Editing an antibody against an archaeal SprT-like protein

One histidine in a helix of the target, an archaeal SprT-like domain-containing protein, is touched by both chains of the starting antibody Fv. Nothing here is measured: the structures are predictions, and every outcome is a computed judgement of the modelled interface.

Target sequence: MRDQQWLIDRLDHMWMLLFPDIERKNTVVIRWKGKWKNKFGHIKMLKNKDTEIVVNALLAHEEVPEGMIDATIAHELVHYMHGFQSPHPRLYKHPHAGGIVTRELKRRGFGHVLVVEREFLKNDWYKLHRELTGQKPRSFLQKFFG

Starting Fv: VH: QVQLQHSGGGLEQPGGSLRISCAASGFSVDDAAMSWVRQAPGKGLQWVSTINEELGRFHYADSVRGRFTVSRDTSKNMVYLQMNSLRVEDTALYYCVKPDDVTLFWGQGTLVTVSS VL: DIQMTQSPATLSVSPGETVTLSCRASQSVFLGAAWYRHKAGQAPMILVSGLNTRASGAPARFSGSGYGTEFTLTITSLQSEDFAVYYCLQYVSYLFTFGQGTKVEVK

Predicted structure:
């Protein structure tokens, strides 16, 4: 079950395995939030100077490949290491300019998760989003009765 | 196109030293993890060492720690394995390996023989 | 440490059959798993890595799948050279961890 503890464990696992060189310079929290159509997650420094990573709560649904959650977490960790919403020095003017996230993930041997993300976005995500946010209780009954 | 070309294998005595090399093309050794894997006669594959200097990581199997040193030369795009205090059990085909997004790129191997 | 556990330990089959071998990682290795064939007296042959990327020279009858902790290798229409030991490995941790092997033998 993809509950809050599962998400915490996933962040810690990925940090230790793929980002062991990146010091956790503040408290970093992660949680499920939102039902966004065009956003899978974000990173934000809170008023208390903690960093919060948010993953789109719809990605907790079992039909979502785990690779989408992994891609989202990895993306936000690259932002953290580049100093966006983070105590680390800011290394770039813009968080997505020039493919800096993609380049970093590939350097770490994790670029393949972007393939999972691209294919899911292309083939499945918008249908699933519509089903999960636009499906009323009646749409389940429609599948049963026609 | 990724290519890995080996050199420097040969015959050594126990206690001797040898350096083997891997010339990379199609990518910079600066930007990638590079591993050494070996196959002793009649055995399966055994991981030996990994260098990922960008991440500040050097790793060695217990059987070679303290005797082998992995390194790179960015200007020549080379990875090296310096093997000191050689033992008979170090006899193997040694492969340079580059993990990538969805594949492993594998060199042809170079033979190191350690015998008295 | 990440451990790779293969099943079955031994598989007895006839030429021409299709078989599926399984490998489980103790922790997620994402897509960073690969399969190789080791035939006695010969060098190991890397077959498949990642999702389903066949190594150069690997026959088309080999295909792989999996993500995270569960991976499979499928061999369609087994040939005489396919009776060998098959290994999975993970390469995400930079320390390469190998499974214990699955022996595919003639029935």
């Amino acid at each position: 079950m993809r509950d809050q503890q599962w998400l915490i464990d996933r962040l810690d696992h990925m940090w230790m395995l793929l980002f062991p060189d990146i010091e956790r310079k503040n408290t970093v929290v992660i949680r499920w939030k939102g039902k966004w159509k065009n956003k899978f997650g974000h990173i934000k420094m809170l008023k208390n100077k903690d960093t919060e990573i948010v993953v789109n709560a719809l990605l907790a649904h079992e039909e979502v490949p785990e690779g989408m959650i992994d891609a989202t977490i990895a993306h936000e960790l690259v932002h953290y290491m580049h100093g966006f919403q983070s105590p680390h020095p800011r290394l770039y003017k813009h968080p997505h300019a020039g493919g800096i996230v993609t380049r970093e993930l590939k350097r770490r041997g994790f670029g393949h998760v972007l393939v999972v993300e691209r294919e899911f976005l292309k083939n499945d995500w918008y249908k699933l989003h519509r089903e999960l946010t636009g499906q009323k209780p009646r749409s389940f009954l429609q599948k049963f009765f026609g | 196109q990724v290519q890995l070309q080996h050199s420097g294998g040969g015959l050594e005595q126990p206690g001797g030293s040898l350096r083997i090399s891997c010339a990379a093309s199609g990518f910079s050794v600066d930007d990638a993890a590079m591993s050494w894997v070996r196959q002793a006669p009649g055995k399966g594959l055994q991981w030996v060492s990994t260098i990922n200097e960008e991440l500040g990581r050097f790793h060695y199997a217990d059987s070679v720690r303290g005797r082998f040193t992995v390194s790179r030369d960015t200007s020549k795009n080379m990875v090296y394995l310096q093997m000191n205090s050689l033992r008979v059990e170090d006899t193997a085909l040694y492969y340079c390996v580059k993990p990538d997004d969805v594949t492993l790129f594998w060199g042809q191997g170079t033979l190191v023989t350690v015998s008295s | 440490d990440i451990q790779m556990t293969q099943s079955p330990a031994t598989l007895s089959v006839s030429p021409g059959e299709t078989v599926t071998l399984s490998c489980r990682a103790s922790q997620s290795v994402f897509l960073g798993a690969a399969w190789y064939r080791h035939k006695a007296g010969q060098a190991p042959m890397i077959l498949v890595s990642g999702l389903n990327t066949r190594a150069s020279g690997a026959p088309a009858r080999f295909s792989g799948s999996g993500y995270g902790t569960e991976f499979t290798l499928t061999i369609t229409s087994l040939q005489s050279e396919d009776f060998a030991v098959y290994y999975c490995l993970q390469y995400v941790s930079y320390l390469f961890t190998f499974g214990q092997g699955t022996k595919v033998e003639v029935k």

Binder residues are marked VH or VL, and unmarked residues belong to the target. Numbering runs sequentially along each chain and follows no antibody scheme. Each mutant is made from the best design so far, called the parent.

Problem 1. VL S28, in CDR-L1, makes a backbone hydrogen bond to H13. What does VL S28K do? Solution. It is predicted to weaken binding and is dropped. The mutant cannot be placed reliably, so its contacts are unknown. Lysine keeps the backbone groups, which suggests that its length or charge is the difficulty.

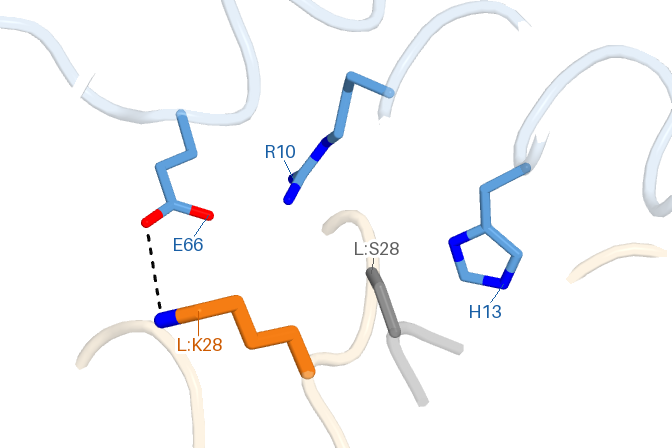
VL S28K near R10, H13 and E66, with the old side chain gray, the new one orange and target residues blue. Each close-up shows one of several predicted models, with close polar atoms joined by dashes; the text follows the consensus of the predictions, so the two can differ.

Problem 2. In CDR-H3, VH D101 rests against G111 and VH V102 against H112. VL F30, in CDR-L1, lies among H13, M14, L17, L18, D70 and F110. How does VH D101S/V102I with VL F30I fare? Solution. It scores below the parent, with no dependable pose. Isoleucine may cover this largely hydrophobic patch less well than a ring, though the edits cannot be separated.

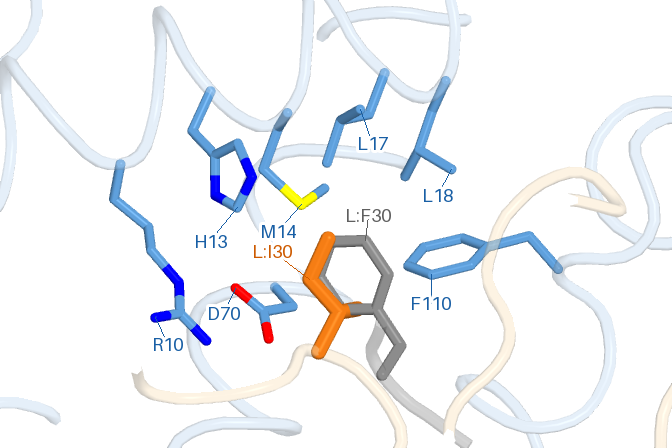
VL F30I with H13, M14, L17, L18 and F110.

Problem 3. VH L55, in CDR-H2, leans on R108, while VH D101 meets G111 and VL S28 bonds to H13. What follows from VH L55P/D101H with VL S28D? Solution. The mutant ranks worse, and its placement is uncertain. Proline could distort the loop, but either other edit could also be responsible.

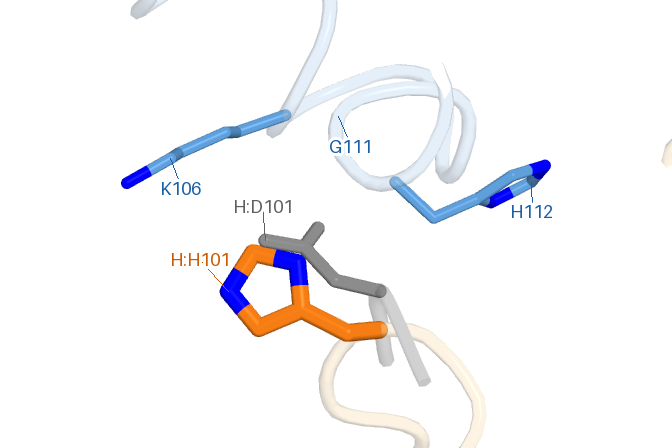
VH D101H with K106, G111 and H112.

Problem 4. VH L55Y/V102H with VL F30H puts polar rings at the positions touching R108, H112 and the patch around M14, respectively. How does it compare? Solution. It is predicted to bind worse. No trustworthy contacts emerge, but burying polar atoms without partners is one possible cost.

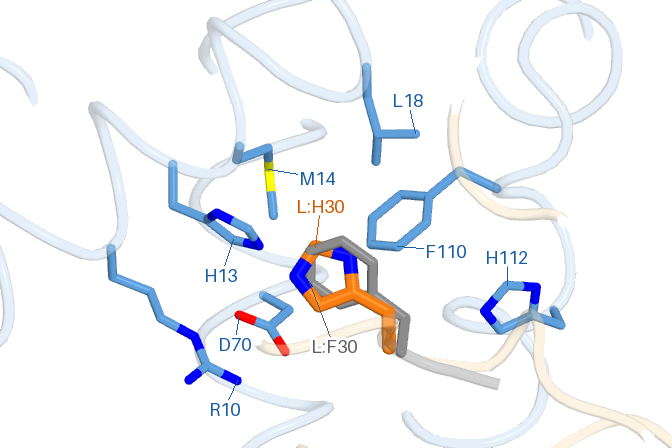
VL F30H with H13, M14, L18, D70 and F110.

Problem 5. VH D101 lies against G111. What happens with VH D101Y alone? Solution. The mutant scores below the parent and has no settled position. A target glycine allows a close approach, perhaps leaving too little room for tyrosine, and the lost negative charge may matter too.

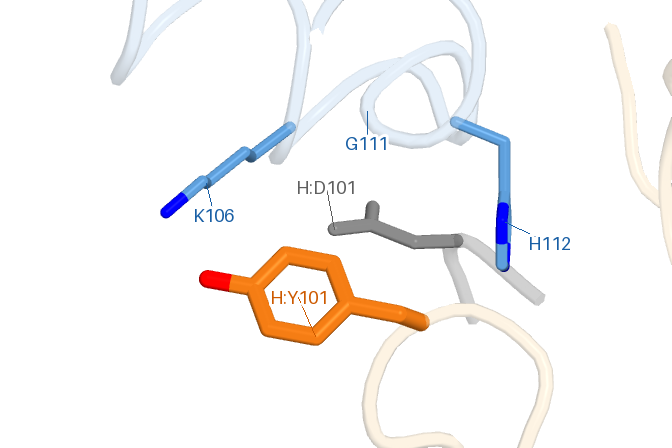
VH D101Y with K106, G111 and H112.

Problem 6. VH L55 touches R108. What is the effect of VH L55E? Solution. It is predicted to weaken binding. Glutamate could in principle pair with arginine, but the model is too uncertain to show this. The position may prefer an aliphatic side chain, and nearby D21 could repel an acid.

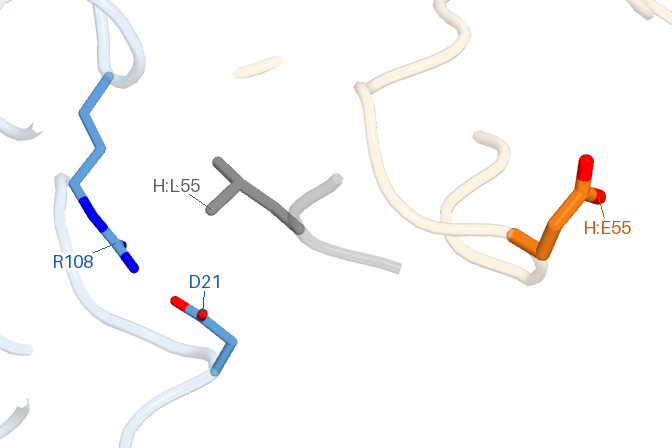
VH L55E with D21 and R108.

Problem 7. VL V92, in CDR-L3, touches L17, as does VL F30, and VH D101 meets G111. Where does VH D101N with VL F30R/V92Y rank? Solution. It ranks worse, without a reliable pose. A charge in the hydrophobic patch and extra bulk beside it are both plausible causes.

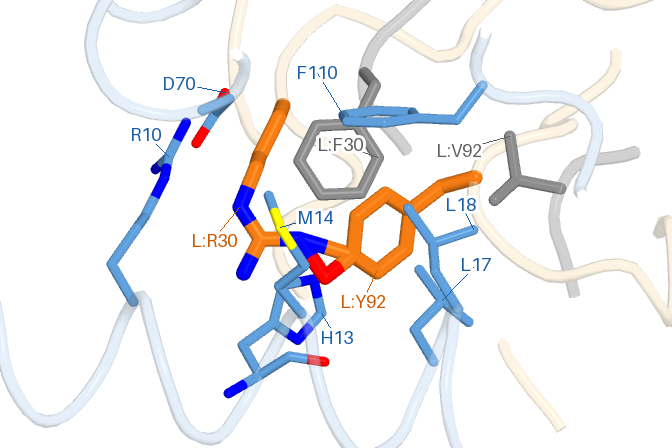
VL F30R/V92Y with M14, L17, L18 and D70.

Problem 8. VL L31, in CDR-L1, contacts H112 and V116 and makes a backbone hydrogen bond to H112. VH V102 also meets H112, and VL F30 covers the M14 patch. What of VH V102Y with VL F30I/L31H? Solution. This mutant scores below the parent, its contacts unresolved. The new rings may crowd H112, or losing the phenylalanine may suffice.

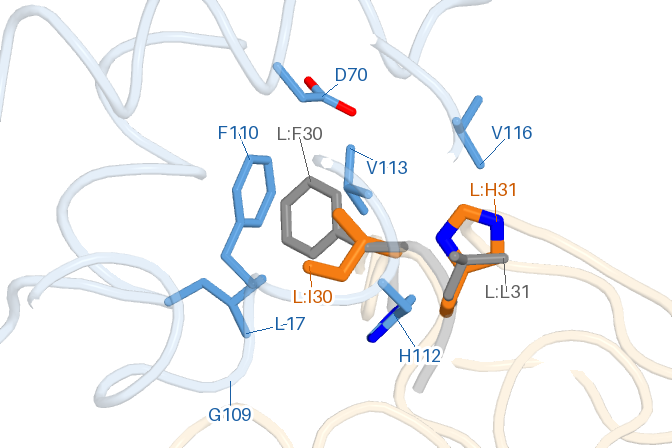
VL F30I/L31H with L17, F110, H112 and V116.

Problem 9. VL Y94, in CDR-L3, hydrogen bonds to the backbone of R108. VH D101P with VL F30I/Y94N changes it along with the residues facing G111 and the M14 patch. What results? Solution. The mutant is predicted to bind worse and cannot be positioned with confidence. Removing two aromatic rings probably sacrifices surface, and proline may reshape CDR-H3.

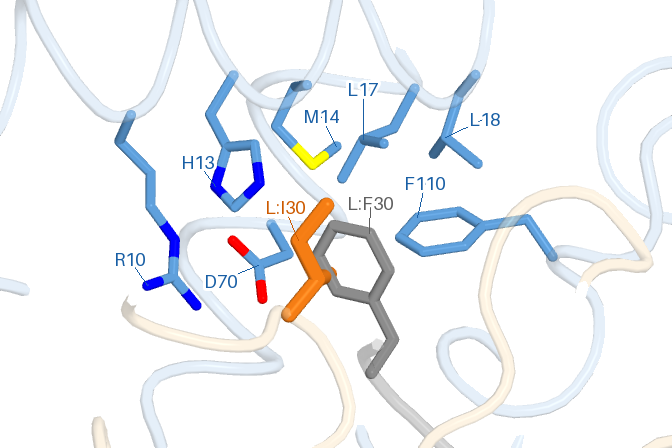
VL F30I with H13, M14, L17, D70 and F110.

Problem 10. VH L55 meets R108, and VL F30 and VL V92 share L17. How does VH L55R with VL F30R/V92M score? Solution. It scores below the parent. With no firm pose, repulsion between the added arginines and the target's R10 and R108 is only a conjecture.

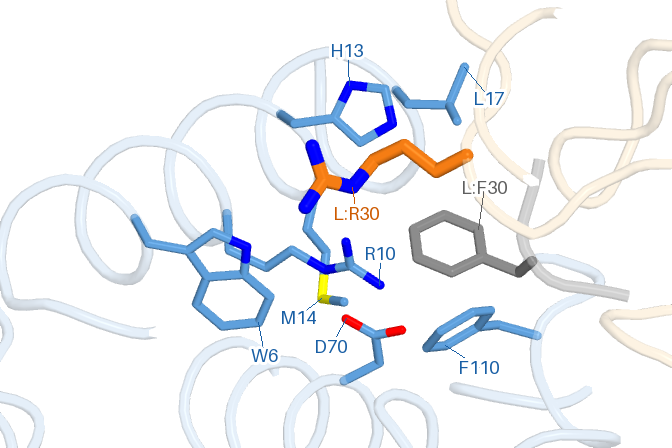
VL F30R with R10, H13, M14, D70 and F110.

Problem 11. VL Q27, in CDR-L1, only grazes H13, while VH L55 and VH D101 contact R108 and G111. What does VH L55H/D101Q with VL Q27L do? Solution. It ranks worse. Its placement is unreliable, so contacts cannot explain the result.

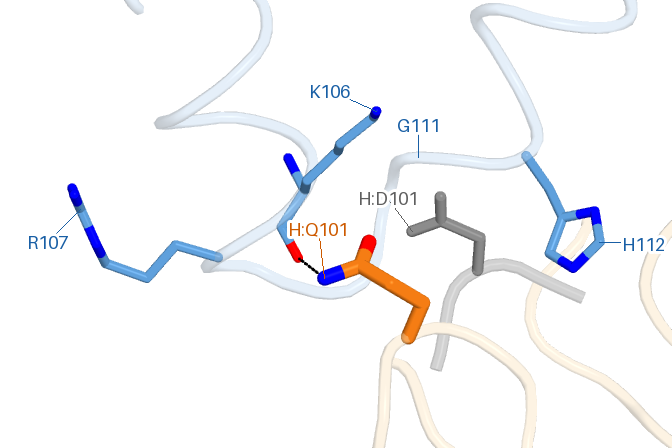
VH D101Q with K106, R107, G111 and H112.

Problem 12. VL Y94 bonds to the R108 backbone. How does VL Y94G fare alone? Solution. It is predicted to weaken binding, so the starting design remains the parent. No clear pose emerges. Glycine removes the ring and hydroxyl and loosens the loop, any of which could contribute.

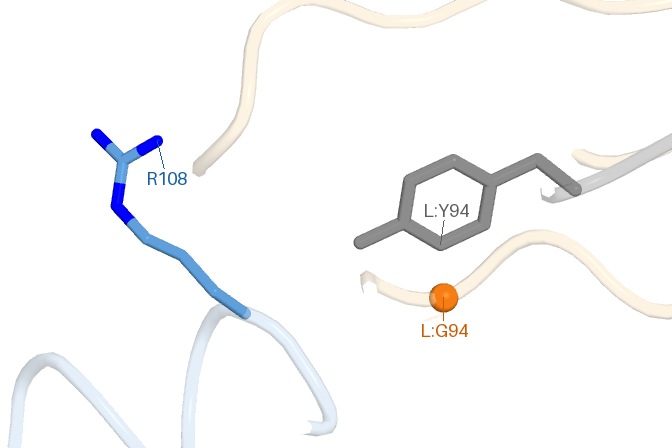
VL Y94G with R108.

Problem 13. VL N52, in CDR-L2, has no consistent contact with the target. What does VL N52F do? Solution. It scores far above the parent and is carried forward. The phenylalanine makes no lasting target contact either, but VL S93 in CDR-L3 gains a hydrogen bond to the L17 backbone. Contacts alone do not explain so large a gain. The ring may act indirectly, by settling the VL loops.

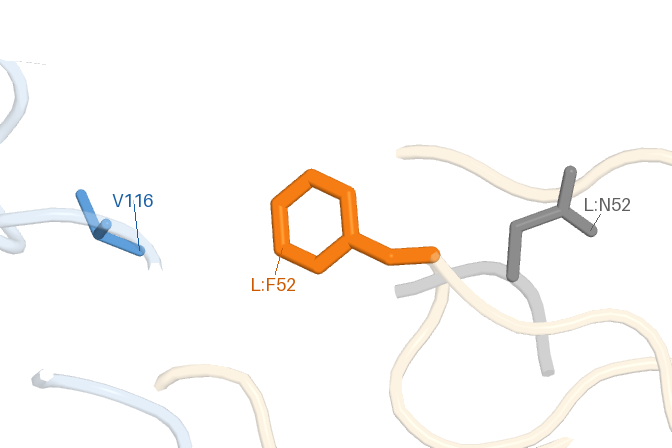
VL N52F with V116.

Problem 14. In this parent, VH E54 in CDR-H2 lies against R107, forming a salt bridge and a backbone hydrogen bond. VL L31 touches H112 and makes a backbone hydrogen bond to it, and VL S93 bonds to the L17 backbone. What follows from VH E54A with VL L31S/S93G? Solution. The mutant is predicted to bind better and becomes the parent. VH A54 still touches R107, VL S31 hydrogen bonds to H112, and VL G93 just brushes L18, R108 and G109. Smaller side chains may let the loops seat more comfortably, outweighing the lost interactions, but no single edit can be credited.

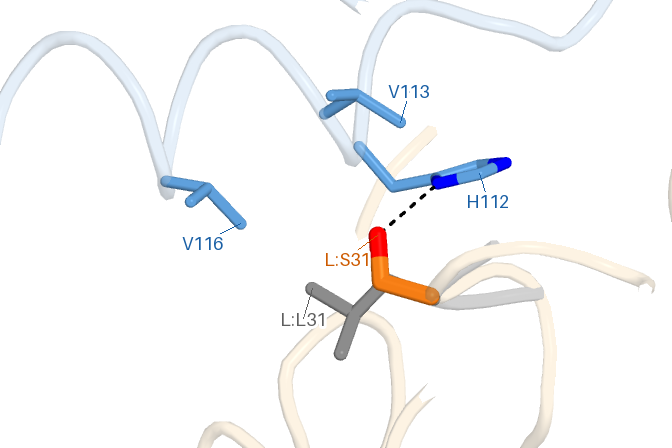
VL L31S with H112, V113 and V116.

Problem 15. VH L55 now contacts R107 and R108, VH D100 in CDR-H3 has no regular target partner, and VL G32 in CDR-L1 makes a backbone hydrogen bond to H112. How does VH L55I/D100E with VL G32L compare? Solution. It ranks better, and all three edits are kept. VH I55 rests on P20 and D21, VL L32 presses against H112, and VH E100 still lacks a steady partner. Elsewhere, VH R57 gains a hydrogen bond to the P20 backbone and VH V102 regains contact with H112, while VL L51 loses V116. Closer enclosure of H112 and the hold on the P20 loop may both help, though their shares are unknown.

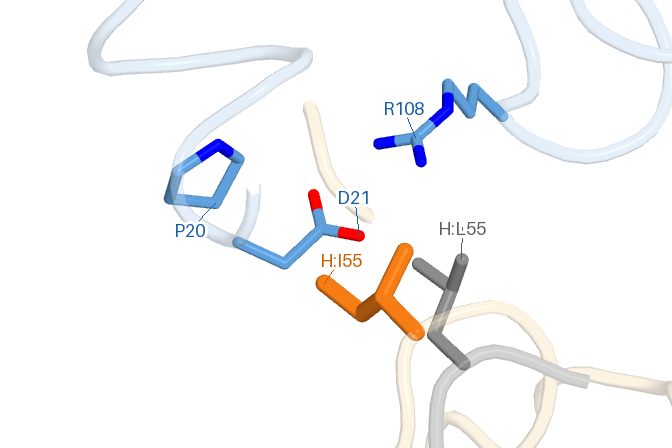
VH L55I with P20, D21 and R108.

The best design overall carries VH E54A/L55I/D100E and VL L31S/G32L/N52F/S93G. It ranks far better than the start, and its interface is confidently predicted.

Final Fv: VH: QVQLQHSGGGLEQPGGSLRISCAASGFSVDDAAMSWVRQAPGKGLQWVSTINEAIGRFHYADSVRGRFTVSRDTSKNMVYLQMNSLRVEDTALYYCVKPEDVTLFWGQGTLVTVSS VL: DIQMTQSPATLSVSPGETVTLSCRASQSVFSLAAWYRHKAGQAPMILVSGLFTRASGAPARFSGSGYGTEFTLTITSLQSEDFAVYYCLQYVGYLFTFGQGTKVEVK

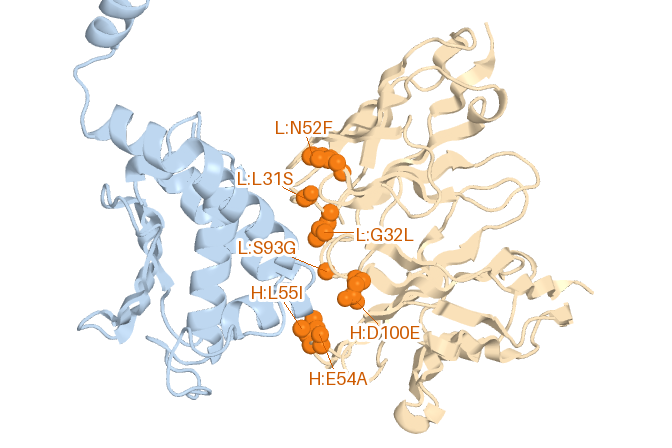
The final complex, with the target pale blue, the binder pale orange and side chains that differ from the start as orange spheres.

The predictions favor a hydrophobic aromatic ring at VL 30, set against H13, M14, L18, D70 and F110, with aliphatic VL I2 and VL V92 covering neighboring L17. Every mutant replacing that ring ranks worse, although each carries other edits too. They also favor tyrosine at VL 94, which in the final model bonds to the R107 and G109 backbones, and serine at VL 28 beside H13. Framework VL Y67, never edited, adds a hydrogen bond to D70.

Around H112, the favored design uses aliphatic side chains: VH V102, VL L32 and VL L51. It meets the P20 loop with VH I55 and VH R57. Small residues at VH 54, VL 31 and VL 93 are favored as a group, even without the R107 salt bridge. Phenylalanine at VL 52 brings the largest predicted gain despite having no steady target contact.

The clearest things to avoid, each predicted to weaken binding on its own, are lysine at VL 28, glycine at VL 94, glutamate at VH 55 and tyrosine at VH 101.